Client: The target is a glycosyltransferase family 1 protein: MQWDSYKTGQWNKQVYGMKSKSFNEFLNLPESTNEKFELALGSASAPKSKMENLGWYICDPLQITKTPQSYKDYILASKGEWSIAKHGYVISNSGWFSERSTAYLASSKPVVVQETGFSEIFNTGRGLFGFKKMEDLPDVFSEINNNYTKHCSWAKEICNQYFNYNSVLTDLLDNI

The starting minibinder is: MIDKDPDEMANKKSARKFIKYLLDKGKNATVEEVRFLGRILKEMKKKGIKIKKSKLLDSGQEFNIEIYLLNLLYFFYN

Backbone model:
């Protein structure tokens, strides 16, 4: 496990797969920044050595998700989350927002995720960031680095504002 | 409530009653109770019982409610 790294939040086939057009645009991300990025790759067919040669850190998703505590420890050891969305969710402006990202927000970790239209629903720019292109990321990482403790606190505030227990259940109750 | 069959609870009236129960419990809700809600919602979907769109439910995944709540119980309140 690479301490103080951004975690992709995509542990199965989307991150390394030949099926993810969005990920191919970001293959060189570790080389293009001073940040560290970690992938959880569980398939023996995954191109592990290719990804490591591009600067990615590789870990075993089975060890990370073995227990709720091991998952919590993994998130707490991270700098934050960086991840992409399925190409279809991006081009359709679906508003998709991963449940994995709520775990990072709840743990006071900044979240940097590919835009799907969720920024029309959730406030971004503090603790939660959207991006569209590789070129968007240097400013985002610089802002986080310059104000890291604040973005950690703001991440938890975003979680409490939009994903708190009462709000989630009340929303569900109003729409059943 | 959680000792009942989720299929018996998979209707709007029973689901609303259980959601109000969970609202009353607040942070004292158990993992088992939250998972039971997830089962109820899954059975409602199998029966074709529709849940209206909302800001959170328009994020495309009504099944994410269980995971959202579990994330809060595991990470935010602990």
């Amino acid at each position: 496990m690479q301490w103080d790294s951004y975690k992709t939040g995509q542990w199965n086939k989307q991150v390394y797969g030949m099926k993810s057009k969005s990920f191919n645009e970001f293959l060189n991300l570790p080389e293009s920044t001073n940040e560290k990025f970690e992938l959880a790759l569980g398939s023996a067919s995954a191109p592990k050595s290719k990804m490591e040669n591009l600067g990615w850190y590789i870990c075993d998703p089975l060890q990370i998700t073995k227990t709720p505590q091991s998952y919590k420890d993994y998130i707490l050891a991270s700098k934050g989350e960086w991840s992409i969305a399925k190409h279809g969710y991006v081009i359709s402006n679906s508003g998709w927002f991963s449940e994995r990202s709520t775990a990072y927000l709840a743990s006071s970790k900044p979240v940097v995720v590919q835009e799907t239209g969720f920024s029309e629903i959730f406030n971004t720019g503090r603790g939660l960031f959207g991006f569209k292109k590789m070129e968007d990321l240097p400013d985002v990482f610089s802002e986080i680095n310059n104000n890291y403790t604040k973005h950690c606190s703001w991440a938890k505030e975003i979680c409490n504002q939009y994903f708190n227990y009462n709000s989630v259940l009340t929303d569900l109750l109003d729409n059943i | 409530m959680i000792d009942k069959d989720p299929d018996e609870m998979a209707n709007k009236k029973s689901a609303r009653k259980f959601i109000k129960y969970l609202l009353d419990k607040g942070k004292n809700a158990t993992v088992e109770e939250v998972r039971f809600l997830g089962r109820i919602l899954k059975e409602m979907k199998k029966k074709g019982i529709k849940i209206k769109k909302s800001k959170l439910l328009d994020s495309g995944q009504e099944f994410n409610i269980e995971i959202y709540l579990l994330n809060l119980l595991y990470f935010f309140y602990n």

Consultant: All structures and outcomes here come from computation, not experiment.

Client: The first round changes binder Ile19 to Phe and Leu41 to Trp. Ile19 rests on target Leu169, Leu172 and Leu173, while Leu41 grazes Leu172 and Ile176. Does this variant outperform the starting design?

Consultant: No, it is predicted to underperform badly. Phe19 shifts to target Leu172 and Ile176, and Trp41 also meets Leu172. Two bulky rings may crowd this target helix.

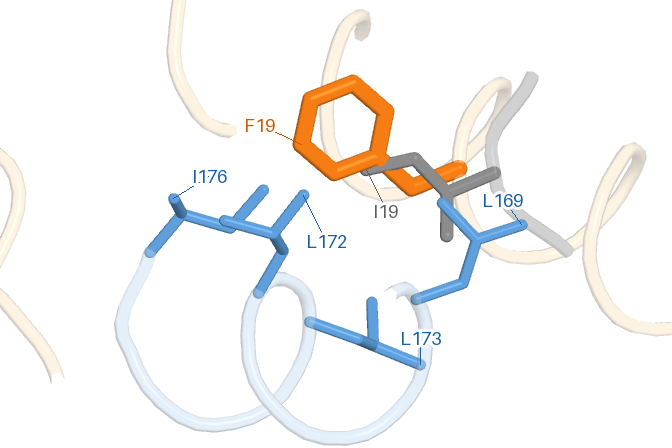
Ile19 to Phe beside target Leu169, Leu172, Leu173 and Ile176, with the old side chain gray, the new orange and target residues blue. Each close-up shows one of several predicted models, with close polar atoms joined by dashes; only those that persist from model to model count as bonds in the text.

Client: Binder Gln61 lies against target Trp96. Does Gln61 to Met strengthen the hold?

Consultant: No, predicted binding stays roughly where it was. Methionine leaves Trp96 and only brushes target Val168, suggesting the original contact adds little.

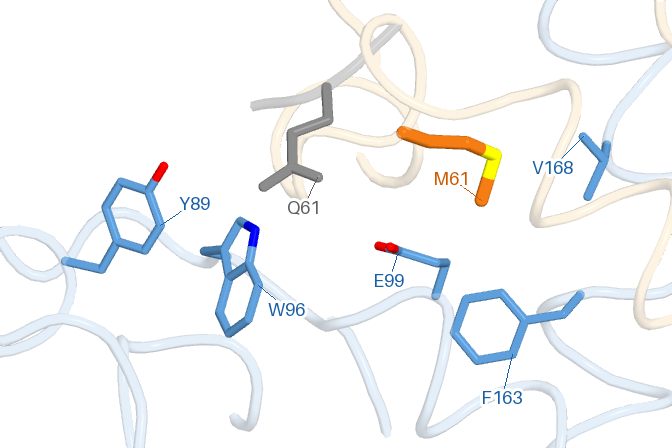
Gln61 to Met, with target Trp96 and Val168.

Client: Next come Leu22 to Ser, Phe75 to Leu and Phe76 to Asn. Leu22's backbone hydrogen-bonds to target Tyr165; Phe75 contacts target Tyr71, Lys72, Ile75, Ala103 and Ala106; Phe76 meets target Ala106, Lys156 and Asn160. Is my colleague right to expect poorer binding?

Consultant: Yes, the prediction agrees. Leu75 keeps only the alanines, and Ser22 and Asn76 make glancing contacts. Lost aromatic packing is a plausible cause.

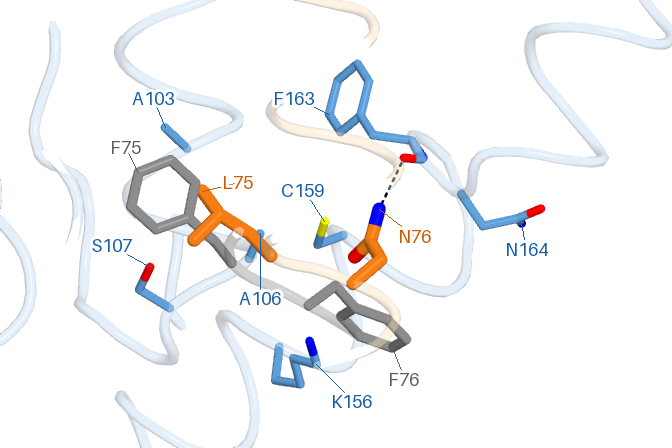
Phe75 to Leu and Phe76 to Asn, with target Ala103, Ala106 and Lys156.

Client: Binder Tyr68 touches target Glu99 and Thr102. Does Tyr68 to Phe outperform the current lead, still the starting design?

Consultant: No, they are predicted to perform alike. The ring keeps both contacts and adds target Phe163, so the hydroxyl seems dispensable.

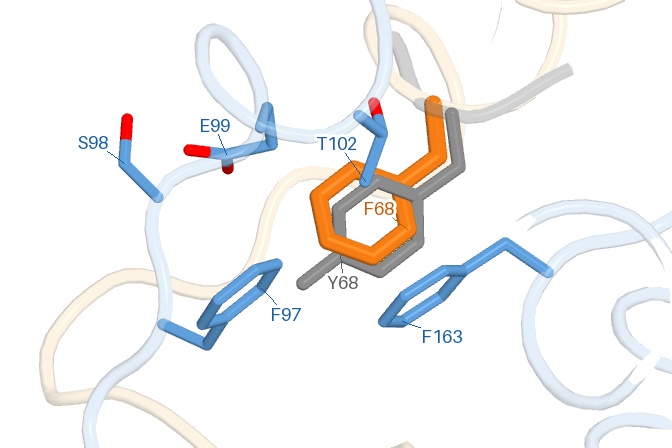
Tyr68 to Phe, with target Glu99, Thr102 and Phe163.

Client: Binder Lys20 leans on target Leu173. Does Lys20 to Val tighten binding?

Consultant: No, modelled binding hardly moves. Valine meets the same leucine, which probably needs only some hydrocarbon beside it.

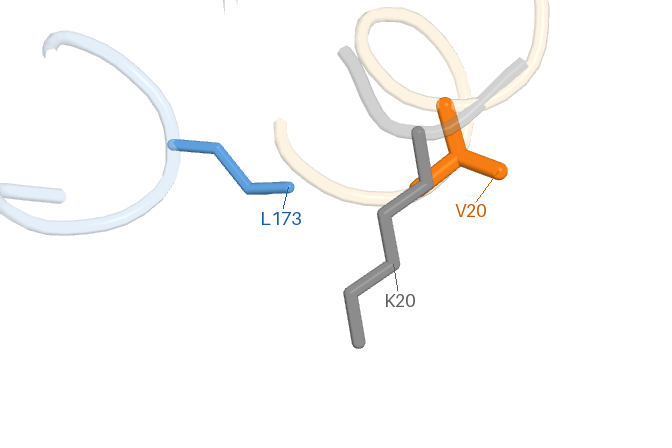
Lys20 to Val, with target Leu173.

Client: Binder Leu37 contacts target Leu172. Does Leu37 to Phe weaken binding, as my colleague thinks?

Consultant: No, predicted binding is comparable. The ring retains Leu172, apparently fitting without adding anything useful.

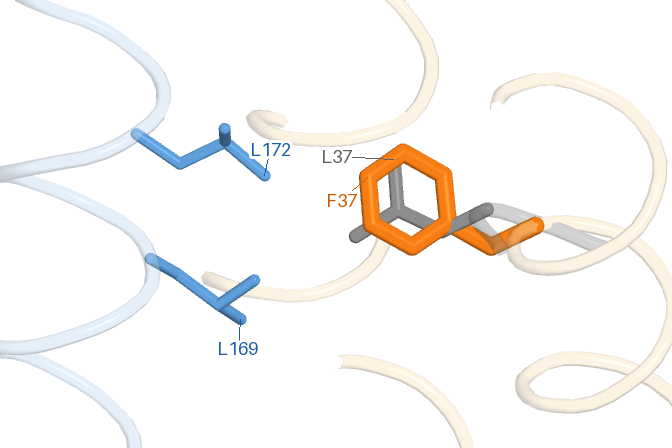
Leu37 to Phe, with target Leu169 and Leu172.

Client: Binder Ser59 has no steady partner. Does Ser59 to Leu beat the current lead?

Consultant: No, their computed binding is similar. Leu59 gains a backbone hydrogen bond with target Trp96 and reaches target Ile121 and Phe122. Binder Leu56 loses Phe122, perhaps cancelling the gain.

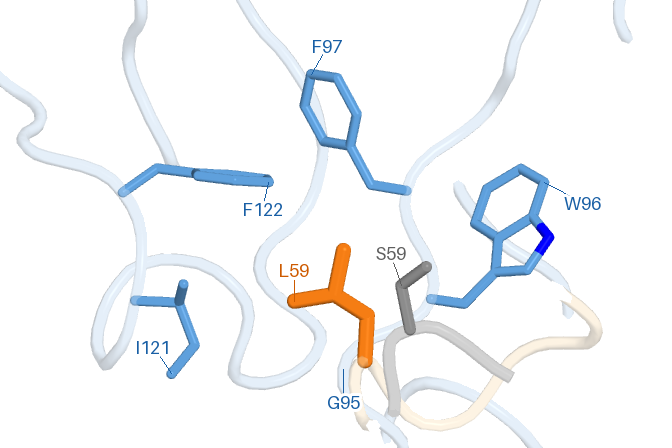
Ser59 to Leu, with target Trp96, Ile121 and Phe122.

Client: Now Arg16 to Gln, Leu56 to Asp and Leu69 to Val. Arg16 touches target Leu173 and Ile176; Leu56 meets target Phe122, Phe163 and Asp171; Leu69 meets target Tyr165, Val168 and Leu169. Do these strengthen the hold?

Consultant: No, predicted binding weakens. Gln16 preserves its contacts, but Asp56 and Val69 keep no steady ones. Likely causes are a negative charge near those rings and Asp171, and shorter reach at 69.

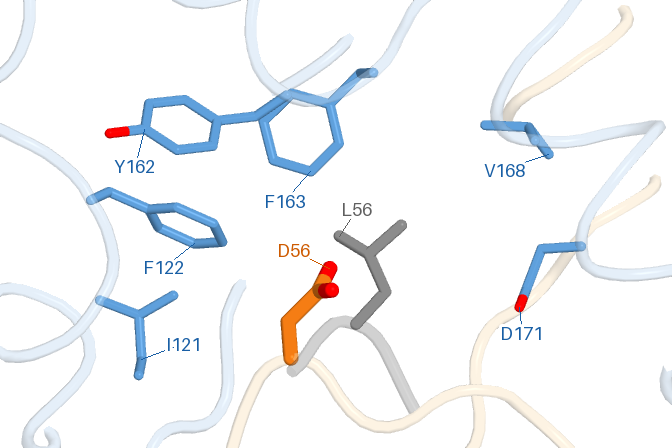
Leu56 to Asp, with target Phe122, Phe163 and Asp171.

Client: Consider Leu56 to Pro, Leu73 to His and Phe76 to Gln. Leu56 and Phe76 have the partners already described, and Leu73 has no steady one. My colleague expects poorer binding. Your opinion?

Consultant: It is predicted to bind more strongly, and becomes the current lead. Pro56 keeps target Phe163, His73 settles against target Tyr165, and Gln76 hydrogen-bonds to target Asn164 and the Tyr165 backbone. These polar contacts may help, though no substitution can be credited alone.

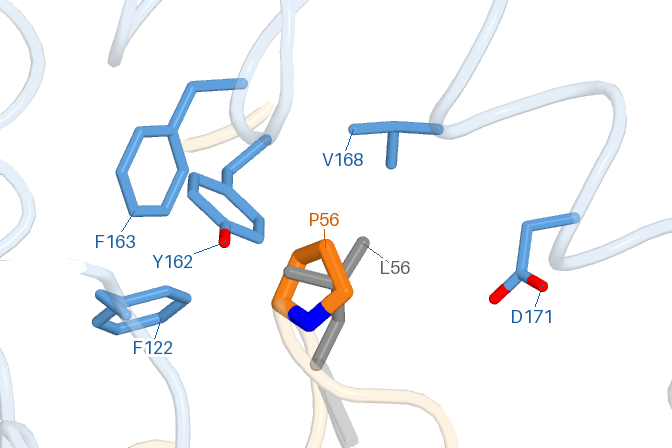
Leu56 to Pro, with target Phe122, Phe163 and Asp171.

Client: Binder Ala29 skims target Tyr165, and binder Met44 skims target Ile176. Does Ala29 to Ile with Met44 to Leu outperform the current lead?

Consultant: No, it underperforms in the prediction. Both engage their partners more fully, but binder Gln76 loses its hydrogen bonds. Extra bulk near Tyr165 may disturb them.

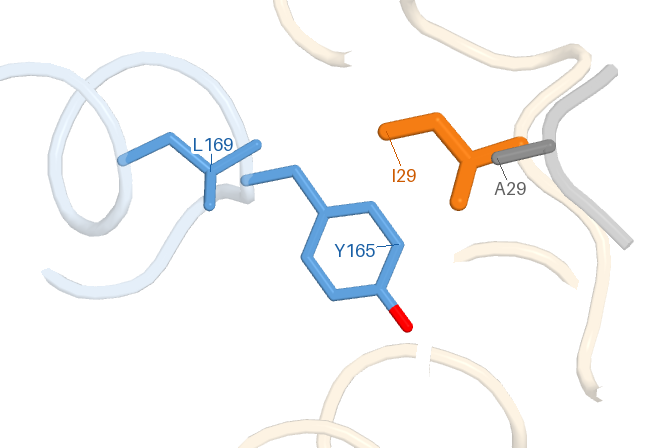
Ala29 to Ile, with target Tyr165 and Leu169 and the old binder overlaid on the new pose.

Client: Binder Asn71 now only grazes target Tyr71 and Glu99. Does Asn71 to Tyr strengthen binding?

Consultant: Yes, predicted binding strengthens, and the substitution is kept. The ring lies against the target's own Tyr71 and Ala103, probably covering surface that asparagine leaves open.

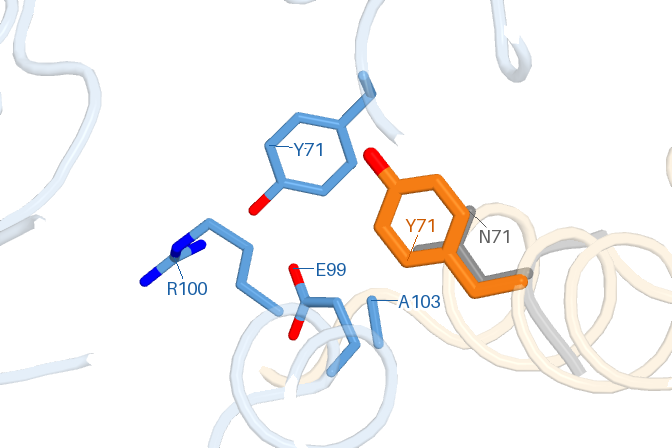
Binder Asn71 to Tyr, with target Tyr71, Glu99 and Ala103.

Client: Binder Val34 lightly touches target Tyr165. Is my colleague right that Val34 to Phe binds more poorly?

Consultant: Yes, the predicted loss is large. Phe34 presses on Tyr165, while binder Tyr71 loses target Ala103 and binder Leu22 loses target Leu169. The ring may wedge the binder out of position.

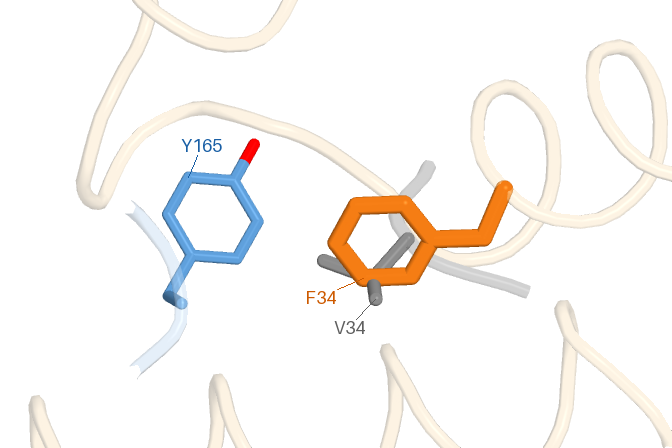
Val34 to Phe, with target Tyr165.

Client: Binder Ile67 brushes target Glu99, and binder Leu72 contacts target Phe163, Tyr165 and Val168. Does Ile67 to Met with Leu72 to Ile outperform the current lead?

Consultant: Yes, it is predicted to, and both carry forward. Met67 still only brushes Glu99, and Ile72 keeps Tyr165 and Val168. Elsewhere, binder Glu62 gains a hydrogen bond to target Tyr89. The binder may seat better, but the local contacts don't explain the gain.

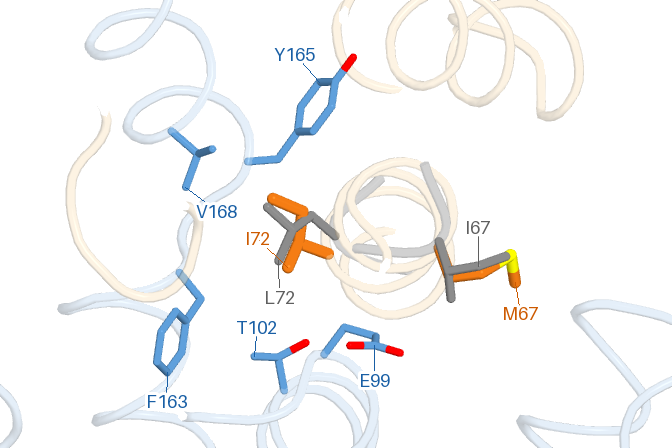
Leu72 to Ile and Ile67 to Met, with target Glu99, Tyr165 and Val168.

Client: Binder Leu37 now rests on target Leu169, and binder Ile72 on target Tyr165 and Val168. Do Leu37 to Phe and Ile72 to Val improve the grip?

Consultant: No, modelled binding gets much weaker. Phe37 keeps Leu169, while Val72 trades Val168 for target Thr102. Phe37 is neutral in the starting design, so the smaller valine is suspect, although the background now differs.

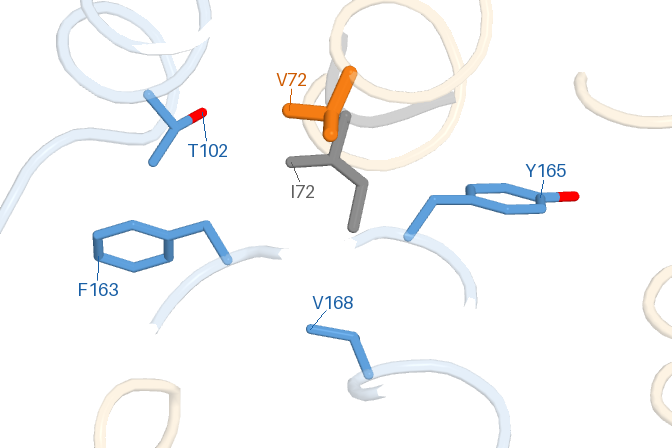
Ile72 to Val, with target Thr102, Tyr165 and Val168.

Client: Next are Glu62 to Asp, Leu69 to Ala and Asn78 to Tyr. Glu62 has a salt bridge to target Lys86, hydrogen bonds to target Tyr89 and contacts with target Met18 and Trp96. Leu69 grazes target Tyr165, Val168 and Leu169, and Asn78's backbone bonds to target Lys72. Is binding poorer, as my colleague suspects?

Consultant: Yes, far poorer in the prediction. Asp62 has no steady contact, Ala69 grazes only Tyr165, and Tyr78 keeps the backbone bond. Aspartate has the same charge but is probably too short, though its effect isn't isolated.

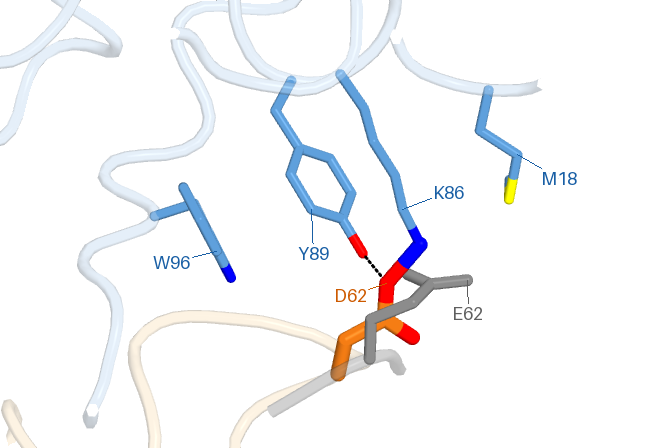
Glu62 to Asp, with target Met18, Lys86, Tyr89 and Trp96.

Client: Binder Ile51 touches target Ile176, and binder Ile72 still meets target Tyr165 and Val168. Does Ile51 to Tyr with Ile72 to Tyr outperform the current lead?

Consultant: No, it is predicted to fall far behind. Tyr51 adds target Leu172, and Tyr72 swaps Val168 for target Cys159, Phe163 and Asn164. Binder Leu22, Leu37 and Leu41 lose their hold on target Leu169 and Leu172, suggesting the rings pry the helices apart.

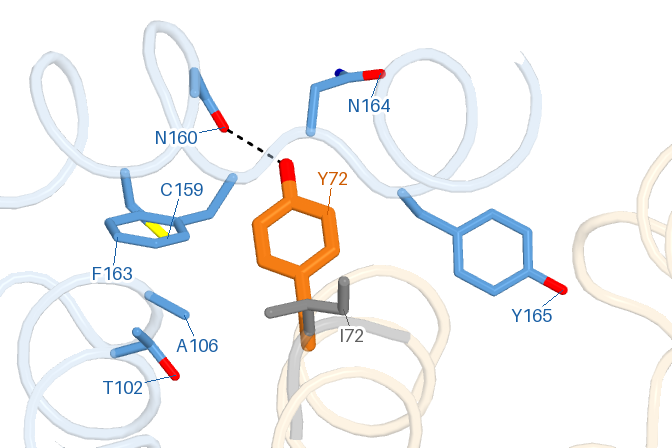
Ile72 to Tyr, with target Cys159, Phe163, Asn164 and Tyr165.

Client: Binder Tyr71 sits among target Tyr71, Glu99, Arg100 and Ala103. Does Tyr71 to Asp strengthen the hold?

Consultant: No, predicted binding drops sharply. Asp71 retains only Ala103, and binder Glu62 loses target Met18 and Trp96. Removing the ring probably costs packing, and Glu99 may repel the new charge.

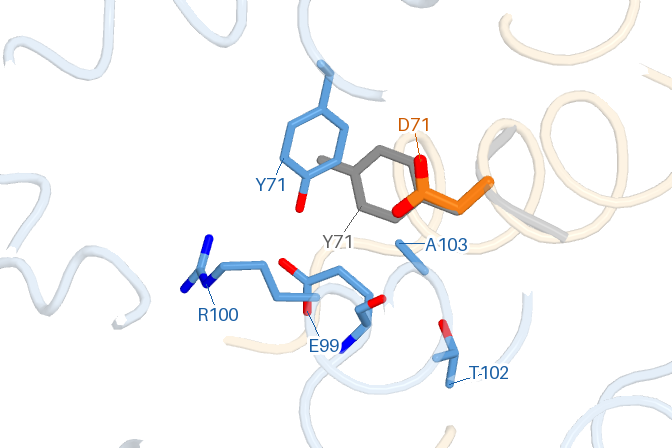
Binder Tyr71 to Asp, with target Tyr71, Glu99, Arg100 and Ala103.

Client: Which design comes out best overall?

Consultant: The one carrying Leu56 to Pro, Ile67 to Met, Asn71 to Tyr, Leu72 to Ile, Leu73 to His and Phe76 to Gln, with far better predicted binding than the start: MIDKDPDEMANKKSARKFIKYLLDKGKNATVEEVRFLGRILKEMKKKGIKIKKSKPLDSGQEFNIEMYLLYIHYFQYN

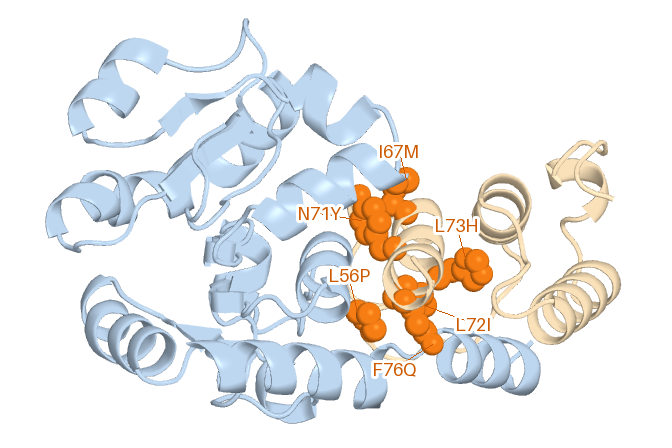
The final complex, with the target pale blue, the binder pale orange and substituted side chains as orange spheres.

Client: What does this target want from a binder?

Consultant: The predictions favor aromatic side chains around target Tyr71 and Ala103. Tyrosine at binder position 71 is the clearest single gain, and binder Phe75 appears to support it. Along target Val168 to Ile176, they favor medium aliphatic residues such as binder Ile19, Leu41 and Ile72.

The favored polar contacts, inferred from combined substitutions, are a glutamate at 62 long enough to reach target Lys86 and Tyr89, and binder His73 and Gln76 beside target Tyr165.

Avoid aspartate at binder position 71 and phenylalanine at 34. With less certainty, avoid aspartate at 56 or 62, large rings at 19, 41, 51 or 72, and smaller side chains at 69 or 72. A new contact is of doubtful value if it displaces others.